Student: The target is a DUF402 domain-containing protein: MDLQTIIEKKHFLDGTLIEYNCTLVHIEEKLGILKYIVEKPYNISGLILPKGTVTYGFYWTDRRYTLYRWYYRGKNIGNYFNIADRIKLEDNEFHWRDLILDVLVKFDHTPQILDEDELPENIDEELRKYIDQSIDDIMTNFMEILAETDLLI

The starting minibinder is: GRLEKILKKLRELFEKFVKFVAKVTRKFPKNLEKIFEEFLKRIESGEDPEEALEEFKEDVKMAIHGFIEQIEELAKLLVKRMKRVIKQ

Predicted starting complex, target first:
């Protein structure tokens, strides 16, 4: 069975764009799931992602975040919520805009809000409210969100 | 005045924080109930009860740790939001 390539297009507030080639795992009306294999080690605030780590990306068109779930040797090693808007699922491209803040939930289910000091002080008030609502959703619901995605992969 | 607006916003932030803590706190016993049910199922499936009990103990410790860290992170968020209000 042939695997479909989907380009993940990550947009930033300053208009820059980063693209990644990913494998389509699942798509339905308001949710897409992509798979990506980490090609070299990364360090995310003390969490090491070894080469070969499997990343499952979850893209909900009606939520204020996307989610990366990282698996190494079949075990979840970390979960990374990206605060996001403008999430679109197109035939060959998934789009989202990175709003800087992230929430890392380690394998022991401890949450940590990341990169808050990188958010511009002069951002639009409505965008600030959007970001705050996303953080509130994640911080109060992440266990249920992770359990929900366990059923999908 | 300005002081009255600041105090009102600080109270609103604190009330929201209390609501989030209450929501998270209400979920915690359900998590413990799930851990307990898994412990019973392991015994029913034939696992040595003392081994199952030791895993239950560790699962409860991990759940308590996670709950505490979640509340702590919510509190850090509250303080950061209050700082924004005060600096305006």
């Amino acid at each position: 069975m042939d695997l479909q390539t989907i380009i993940e297009k990550k947009h930033f507030l300053d208009g820059t764009l980063i693209e990644y080639n990913c494998t389509l795992v699942h798509i339905e009306e308001k949710l897409g799931i992509l798979k990506y294999i980490v090609e070299k080690p990364y360090n995310i605030s003390g969490l090491i992602l070894p080469k070969g780590t499997v990343t499952y990306g979850f893209y909900w068109t009606d939520r204020r975040y996307t989610l990366y779930r990282w698996y190494y040797r079949g075990k979840n090693i970390g979960n990374y919520f990206n605060i996001a808007d403008r999430i679109k699922l197109e035939d060959n491209e998934f789009h989202w805009r990175d709003l800087i803040l992230d929430v890392l939930v380690k394998f022991d289910h401890t949450p940590q809000i990341l990169d808050e000091d990188e958010l511009p002080e002069n951002i639009d008030e409505e965008l600030r409210k959007y970001i705050d609502q996303s953080i509130d959703d994640i911080m109060t619901n992440f266990m249920e969100i992770l359990a929900e995605t366990d059923l999908l992969i | 005045g300005r002081l009255e607006k600041i105090l009102k916003k600080l109270r609103e932030l604190f009330e929201k924080f209390v609501k989030f803590v209450a929501k998270v706190t209400r979920k915690f016993p359900k998590n413990l109930e799930k851990i307990f049910e898994e412990f019973l199922k392991r015994i029913e499936s034939g696992e040595d009860p003392e081994e199952a009990l030791e895993e239950f103990k560790e699962d409860v410790k991990m759940a308590i740790h996670g709950f505490i860290e979640q509340i702590e992170e919510l509190a850090k968020l509250l303080v950061k939001r209050m700082k924004r209000v005060i600096k305006q």

All structures and binding outcomes here are computed predictions, not measurements.

The first mutant carries K23D, L74M and R84K. Binder K23 contacts target T140 and N141, L74 touches target M139, and R84 pairs with target D132 near R128. What happens?

Tutor: Predicted affinity decreases, so the start remains the current lead. M74 keeps its contact, but D23 loses the hydrogen bond to N141, and K84 the salt bridge. Either loss may contribute.

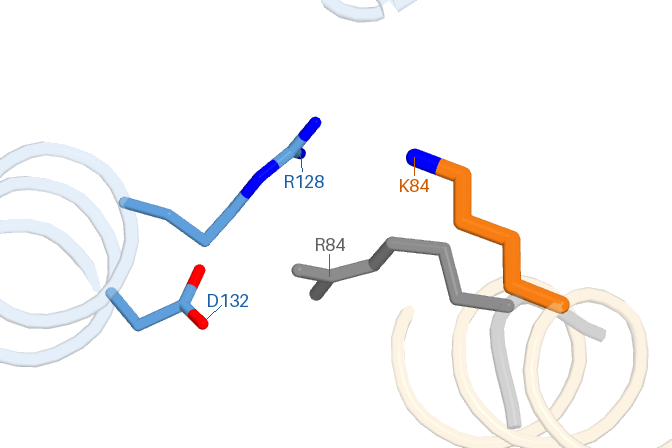
R84K near target R128 and D132, with the old side chain gray, the new one orange and target residues blue. These views use one predicted model apiece and draw its polar contacts as dashes; the discussion ignores those that don't recur across predictions.

Student: What about E73M with L74I? Both original residues touch target M139, and E73 also lies against target P111, Q112 and I113, hydrogen-bonding to the I113 backbone.

Tutor: The modelled interaction gets much weaker, with no reliable placement of the binder. Methionine cannot replace that hydrogen bond, and branched isoleucine may fit poorly, but their effects are inseparable here.

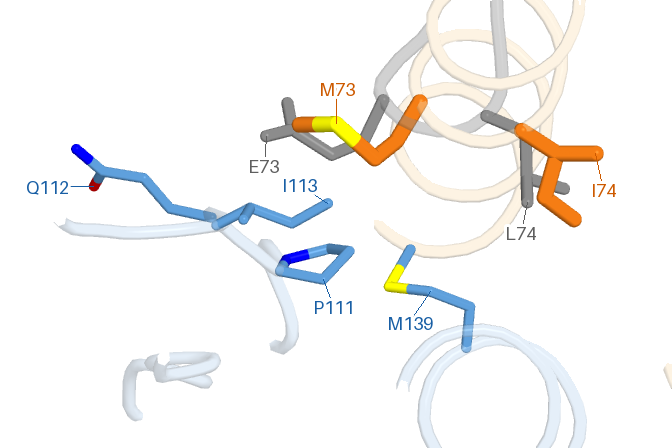
E73M and L74I beside target P111, Q112, I113 and M139.

Student: And K23Q with L77Y? Binder K23 hydrogen-bonds to target N141, while L77 rests against target I113 and I135.

Tutor: Predicted affinity falls sharply, and the binding geometry is uncertain. Tyrosine may be too bulky for that hydrophobic patch.

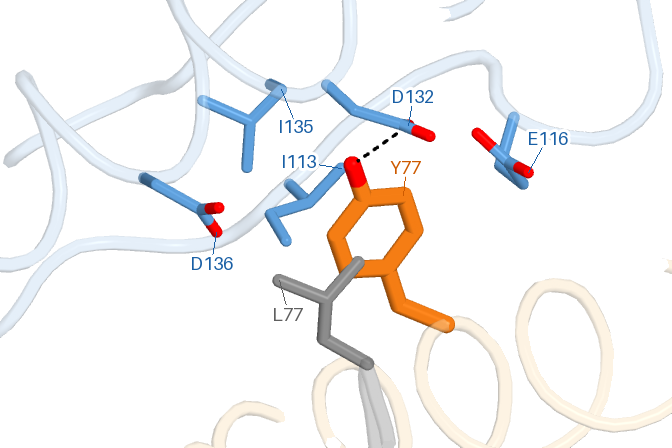
L77Y near target I113, D132 and I135.

Student: How do F20Y and E73D fare? Binder F20 lies over target D136 and T140, and E73 reaches the target's I113 backbone.

Tutor: The modelled interaction is far weaker, and no trustworthy arrangement emerges. Shorter aspartate might miss the backbone, though tyrosine's added hydroxyl could also matter.

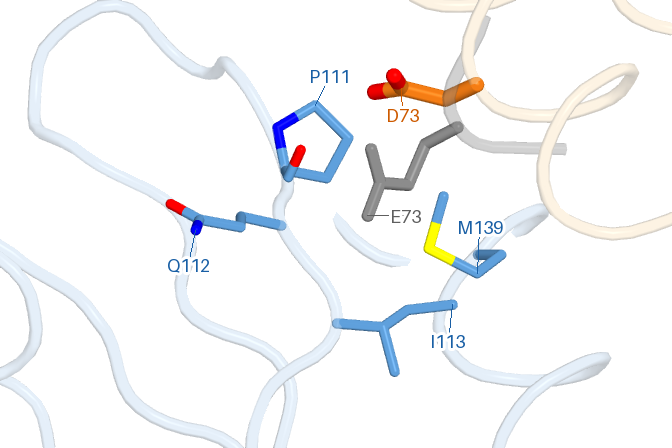
E73D, overlaid on the earlier pose, with target P111, Q112, I113 and M139.

Student: What of H65S, E73R and L77N? Binder H65 grazes target D108 and T110, while E73 and L77 both meet target I113.

Tutor: There is a large decrease in predicted affinity, and the contacts are unresolved. Reversing one charge and making a hydrophobic neighbor polar plausibly disrupts the fit around I113.

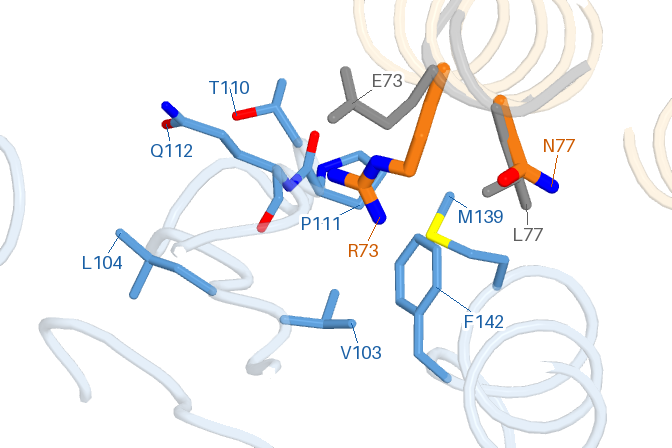
E73R and L77N, overlaid on the earlier pose, near target P111, Q112 and M139.

Student: Suppose the mutations are K16Y, L77Y and K80Y. The lysines form salt bridges with target D136 and E116, respectively, and L77 touches target I113 and I135.

Tutor: Predicted affinity drops steeply, leaving the start in the lead. No dependable pose explains it, but neutral tyrosines cannot preserve those salt bridges.

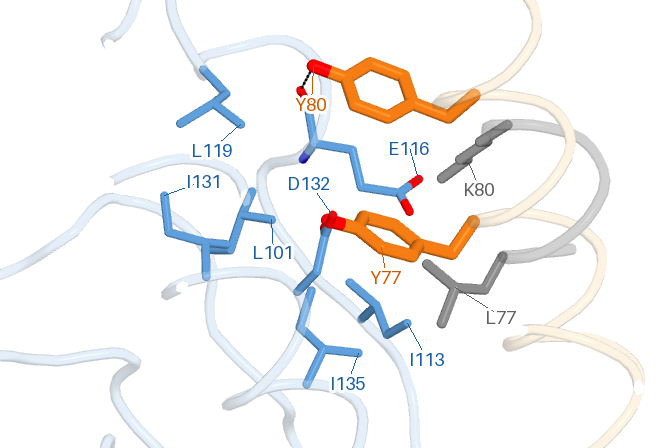
L77Y and K80Y near target I113, E116 and I135.

Student: What about F20V with N31H, on the binder's first helix? F20 covers target D136 and T140, while N31 has no stable partner.

Tutor: Predicted affinity increases, making this the current lead. V20 only grazes T140, and H31 meets target M143, although a few contacts elsewhere disappear. The new packing, the reduced bulk or both may help.

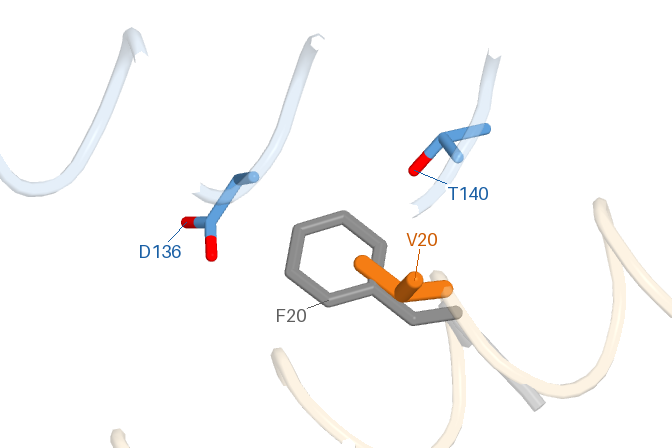
F20V beside target D136 and T140.

Student: On that lead, what do K8R and K27Y do? Binder K8 makes no lasting contact, whereas K27 hydrogen-bonds to target T140 and N141 and pairs with target E144.

Tutor: The modelled interaction weakens greatly, and the binder cannot be placed reliably. Losing lysine's polar network may be costly in this background, though K8R is not ruled out.

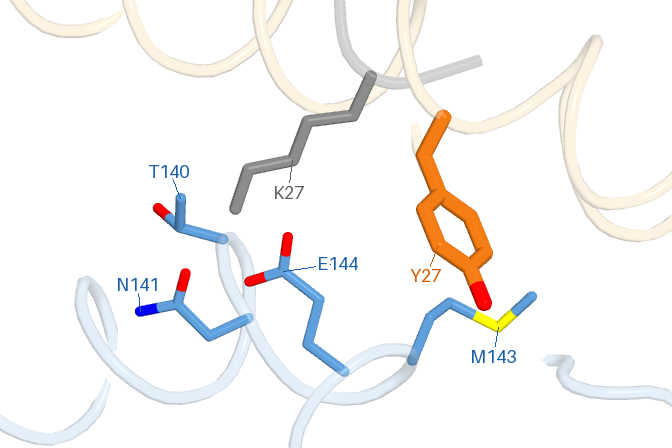
K27Y with target T140, N141, M143 and E144.

Student: And K9E with E73M? Binder K9 has no steady partner, and E73 still bonds to the target's I113 backbone.

Tutor: Predicted affinity decreases, so the lead stands. E9 stays unengaged, while M73 touches target I113 and M139 without the hydrogen bond. Here, that packing apparently fails to compensate, or the charge reversal hurts.

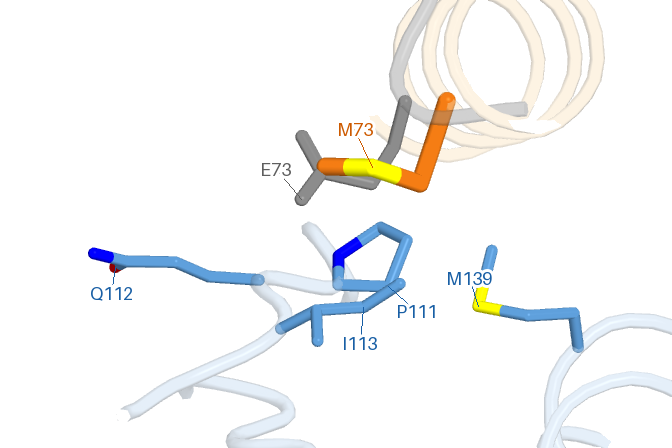
E73M beside target P111, Q112, I113 and M139.

Student: What if V20Q, K27Y and E73M come together? Binder V20 grazes target T140, K27 has its polar network, and E73 its backbone bond.

Tutor: The modelled interaction gets much stronger, and all three enter the current lead. Q20 hydrogen-bonds to target D136, Y27 lies against target M143 and E144, and M73 covers target P111, I113 and M139. Binder K34 gains a salt bridge to target D150, while K23 and Q70 gain hydrogen bonds to target N141 and T140.

K27Y and E73M each appear in earlier losing mutants, so context seems to matter. Together the three may seat the helices differently, but none earns the credit alone.

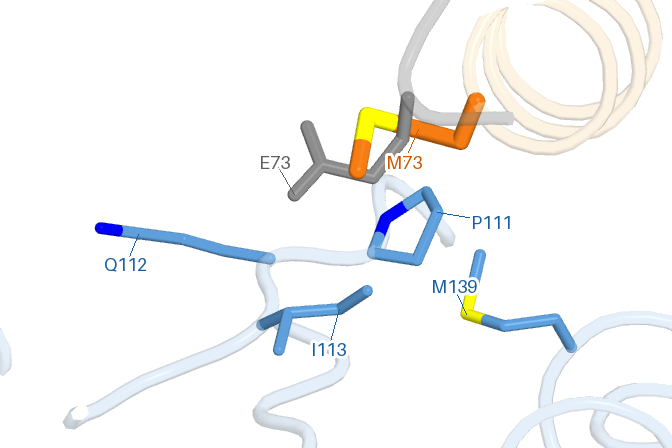
E73M among target P111, Q112, I113 and M139.

Student: How about E69D with Q70H? Binder E69 touches target T110, while Q70 rests on target F142 and hydrogen-bonds to the backbone of M139 and T140.

Tutor: Predicted affinity decreases greatly. D69 retains T110, and H70 adds target P111 but loses the T140 bond. The binder's K34 salt bridge also goes. A rigid ring may be a poor substitute for glutamine's flexible amide.

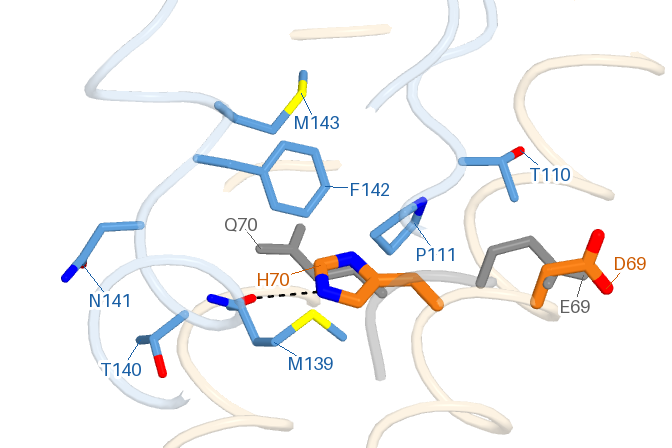
Q70H and E69D near target T110, M139, T140 and F142.

Student: And K16E with Q20S? Both original residues engage target D136, by a salt bridge and a hydrogen bond respectively.

Tutor: The modelled interaction gets weaker. S20 bonds to target T140 instead, and E16 has no stable contact. Leaving D136 without these partners, and adding negative charge nearby, probably hurts.

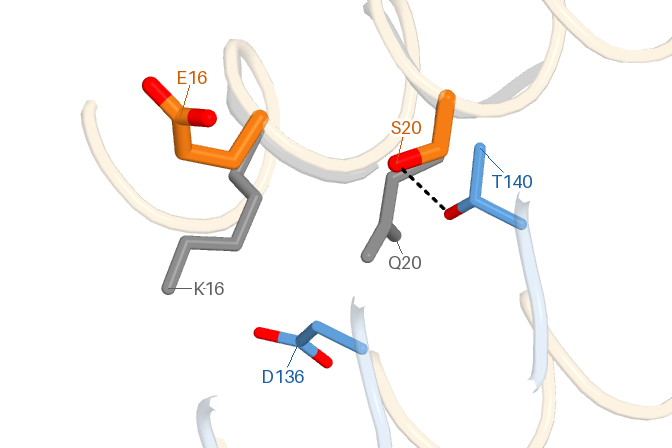
Q20S and K16E with target D136 and T140.

Student: What do E69Q and Q70F give? Again, binder E69 meets target T110, and Q70 bonds to the target backbone.

Tutor: A much weaker modelled interaction, so the lead is unchanged. Q69 loses its contact. F70 nestles against target P111, M139 and F142 but cannot form those hydrogen bonds, and the binder's K34 salt bridge disappears again. Extra packing seemingly cannot replace the polar contacts.

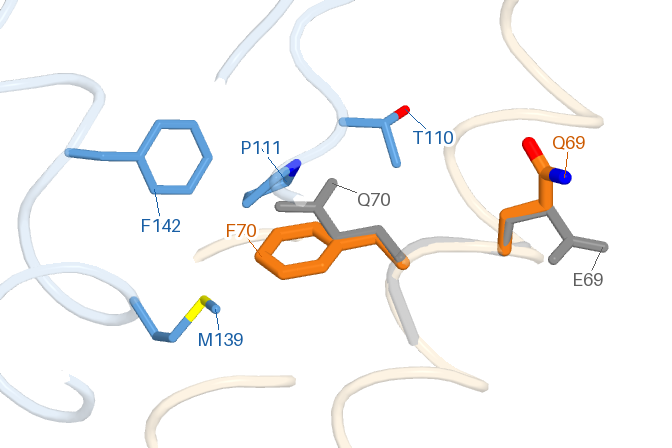
Q70F and E69Q near target T110, P111, M139 and F142, with the old binder overlaid on the new pose.

Student: What about V24A with L77I? Binder V24 touches target T140, and L77 now meets target I113, I135 and M139.

Tutor: Predicted affinity rises, and both mutations join the current lead. A24 only brushes T140, I77 keeps I113 and M139, and binder K23 gains a salt bridge with target E144. Less bulk at position 24 may let the helix settle, though the contacts do not clearly explain the gain.

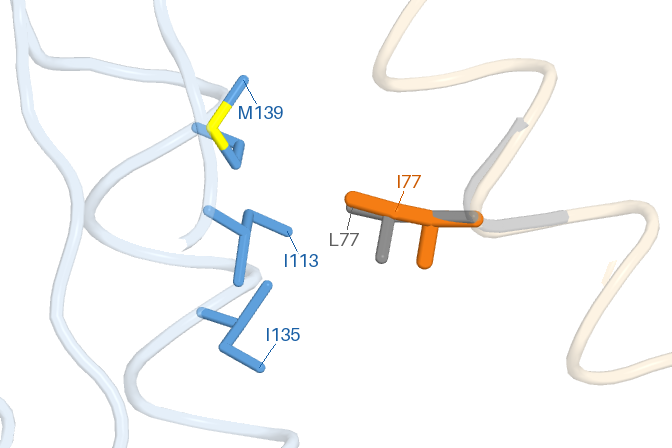
L77I beside target I113, I135 and M139.

Student: And G66A, M73I and L74M? Binder G66 skims target D108, H109 and T110, while M73 and L74 rest on target M139.

Tutor: Predicted affinity goes down, so these are not kept. A66 meets H109 and T110, I73 adds target P111 and I113, and M74 retains M139. However, binder Q20 loses a hydrogen bond to target T140, and K23 its salt bridge. The added packing may shift the first helix.

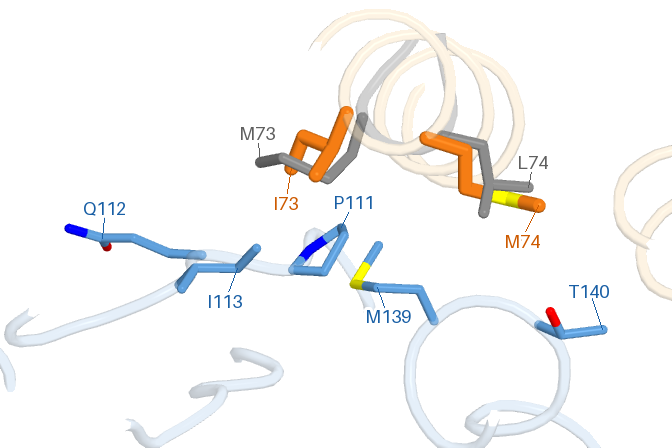
M73I and L74M near target P111, I113, M139 and T140.

Student: Which design is best overall?

Tutor: The one carrying F20Q, V24A, K27Y, N31H, E73M and L77I. Its interface is confidently modelled, and its predicted affinity is far above the start's: GRLEKILKKLRELFEKFVKQVAKATRYFPKHLEKIFEEFLKRIESGEDPEEALEEFKEDVKMAIHGFIEQIEMLAKILVKRMKRVIKQ

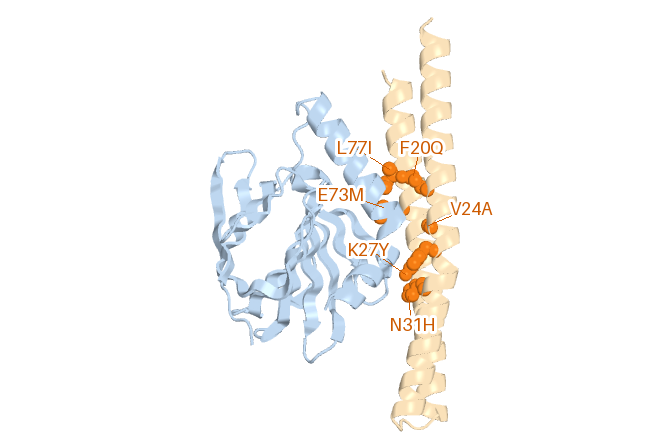
The final complex, with the target pale blue, the binder pale orange and side chains differing from the start as orange spheres.

Student: What does this target want from a binder?

Tutor: The predictions favor a hydrophobic center with polar contacts around it. Binder M73, L74 and I77 gather around target M139, with I77 also reaching I113. The rings of binder Y27 and H31 cover target M143, and small alanine suits position 24 alongside I77.

Glutamines supply hydrogen bonds: binder Q20 to target D136 and T140, and Q70 to the target backbone at M139 and T140. Positive side chains at binder positions 16, 23, 34, 80, 81 and 84 meet the target's acidic residues.

The predictions disfavor mutants with acids at binder positions 16 or 23, rings at 70, tyrosine or asparagine at 77, or replacements for L74. Every mutation comes with others, so these preferences are inferred. Y27 and M73 in particular are favored only together with Q20, so the three are best treated as a set.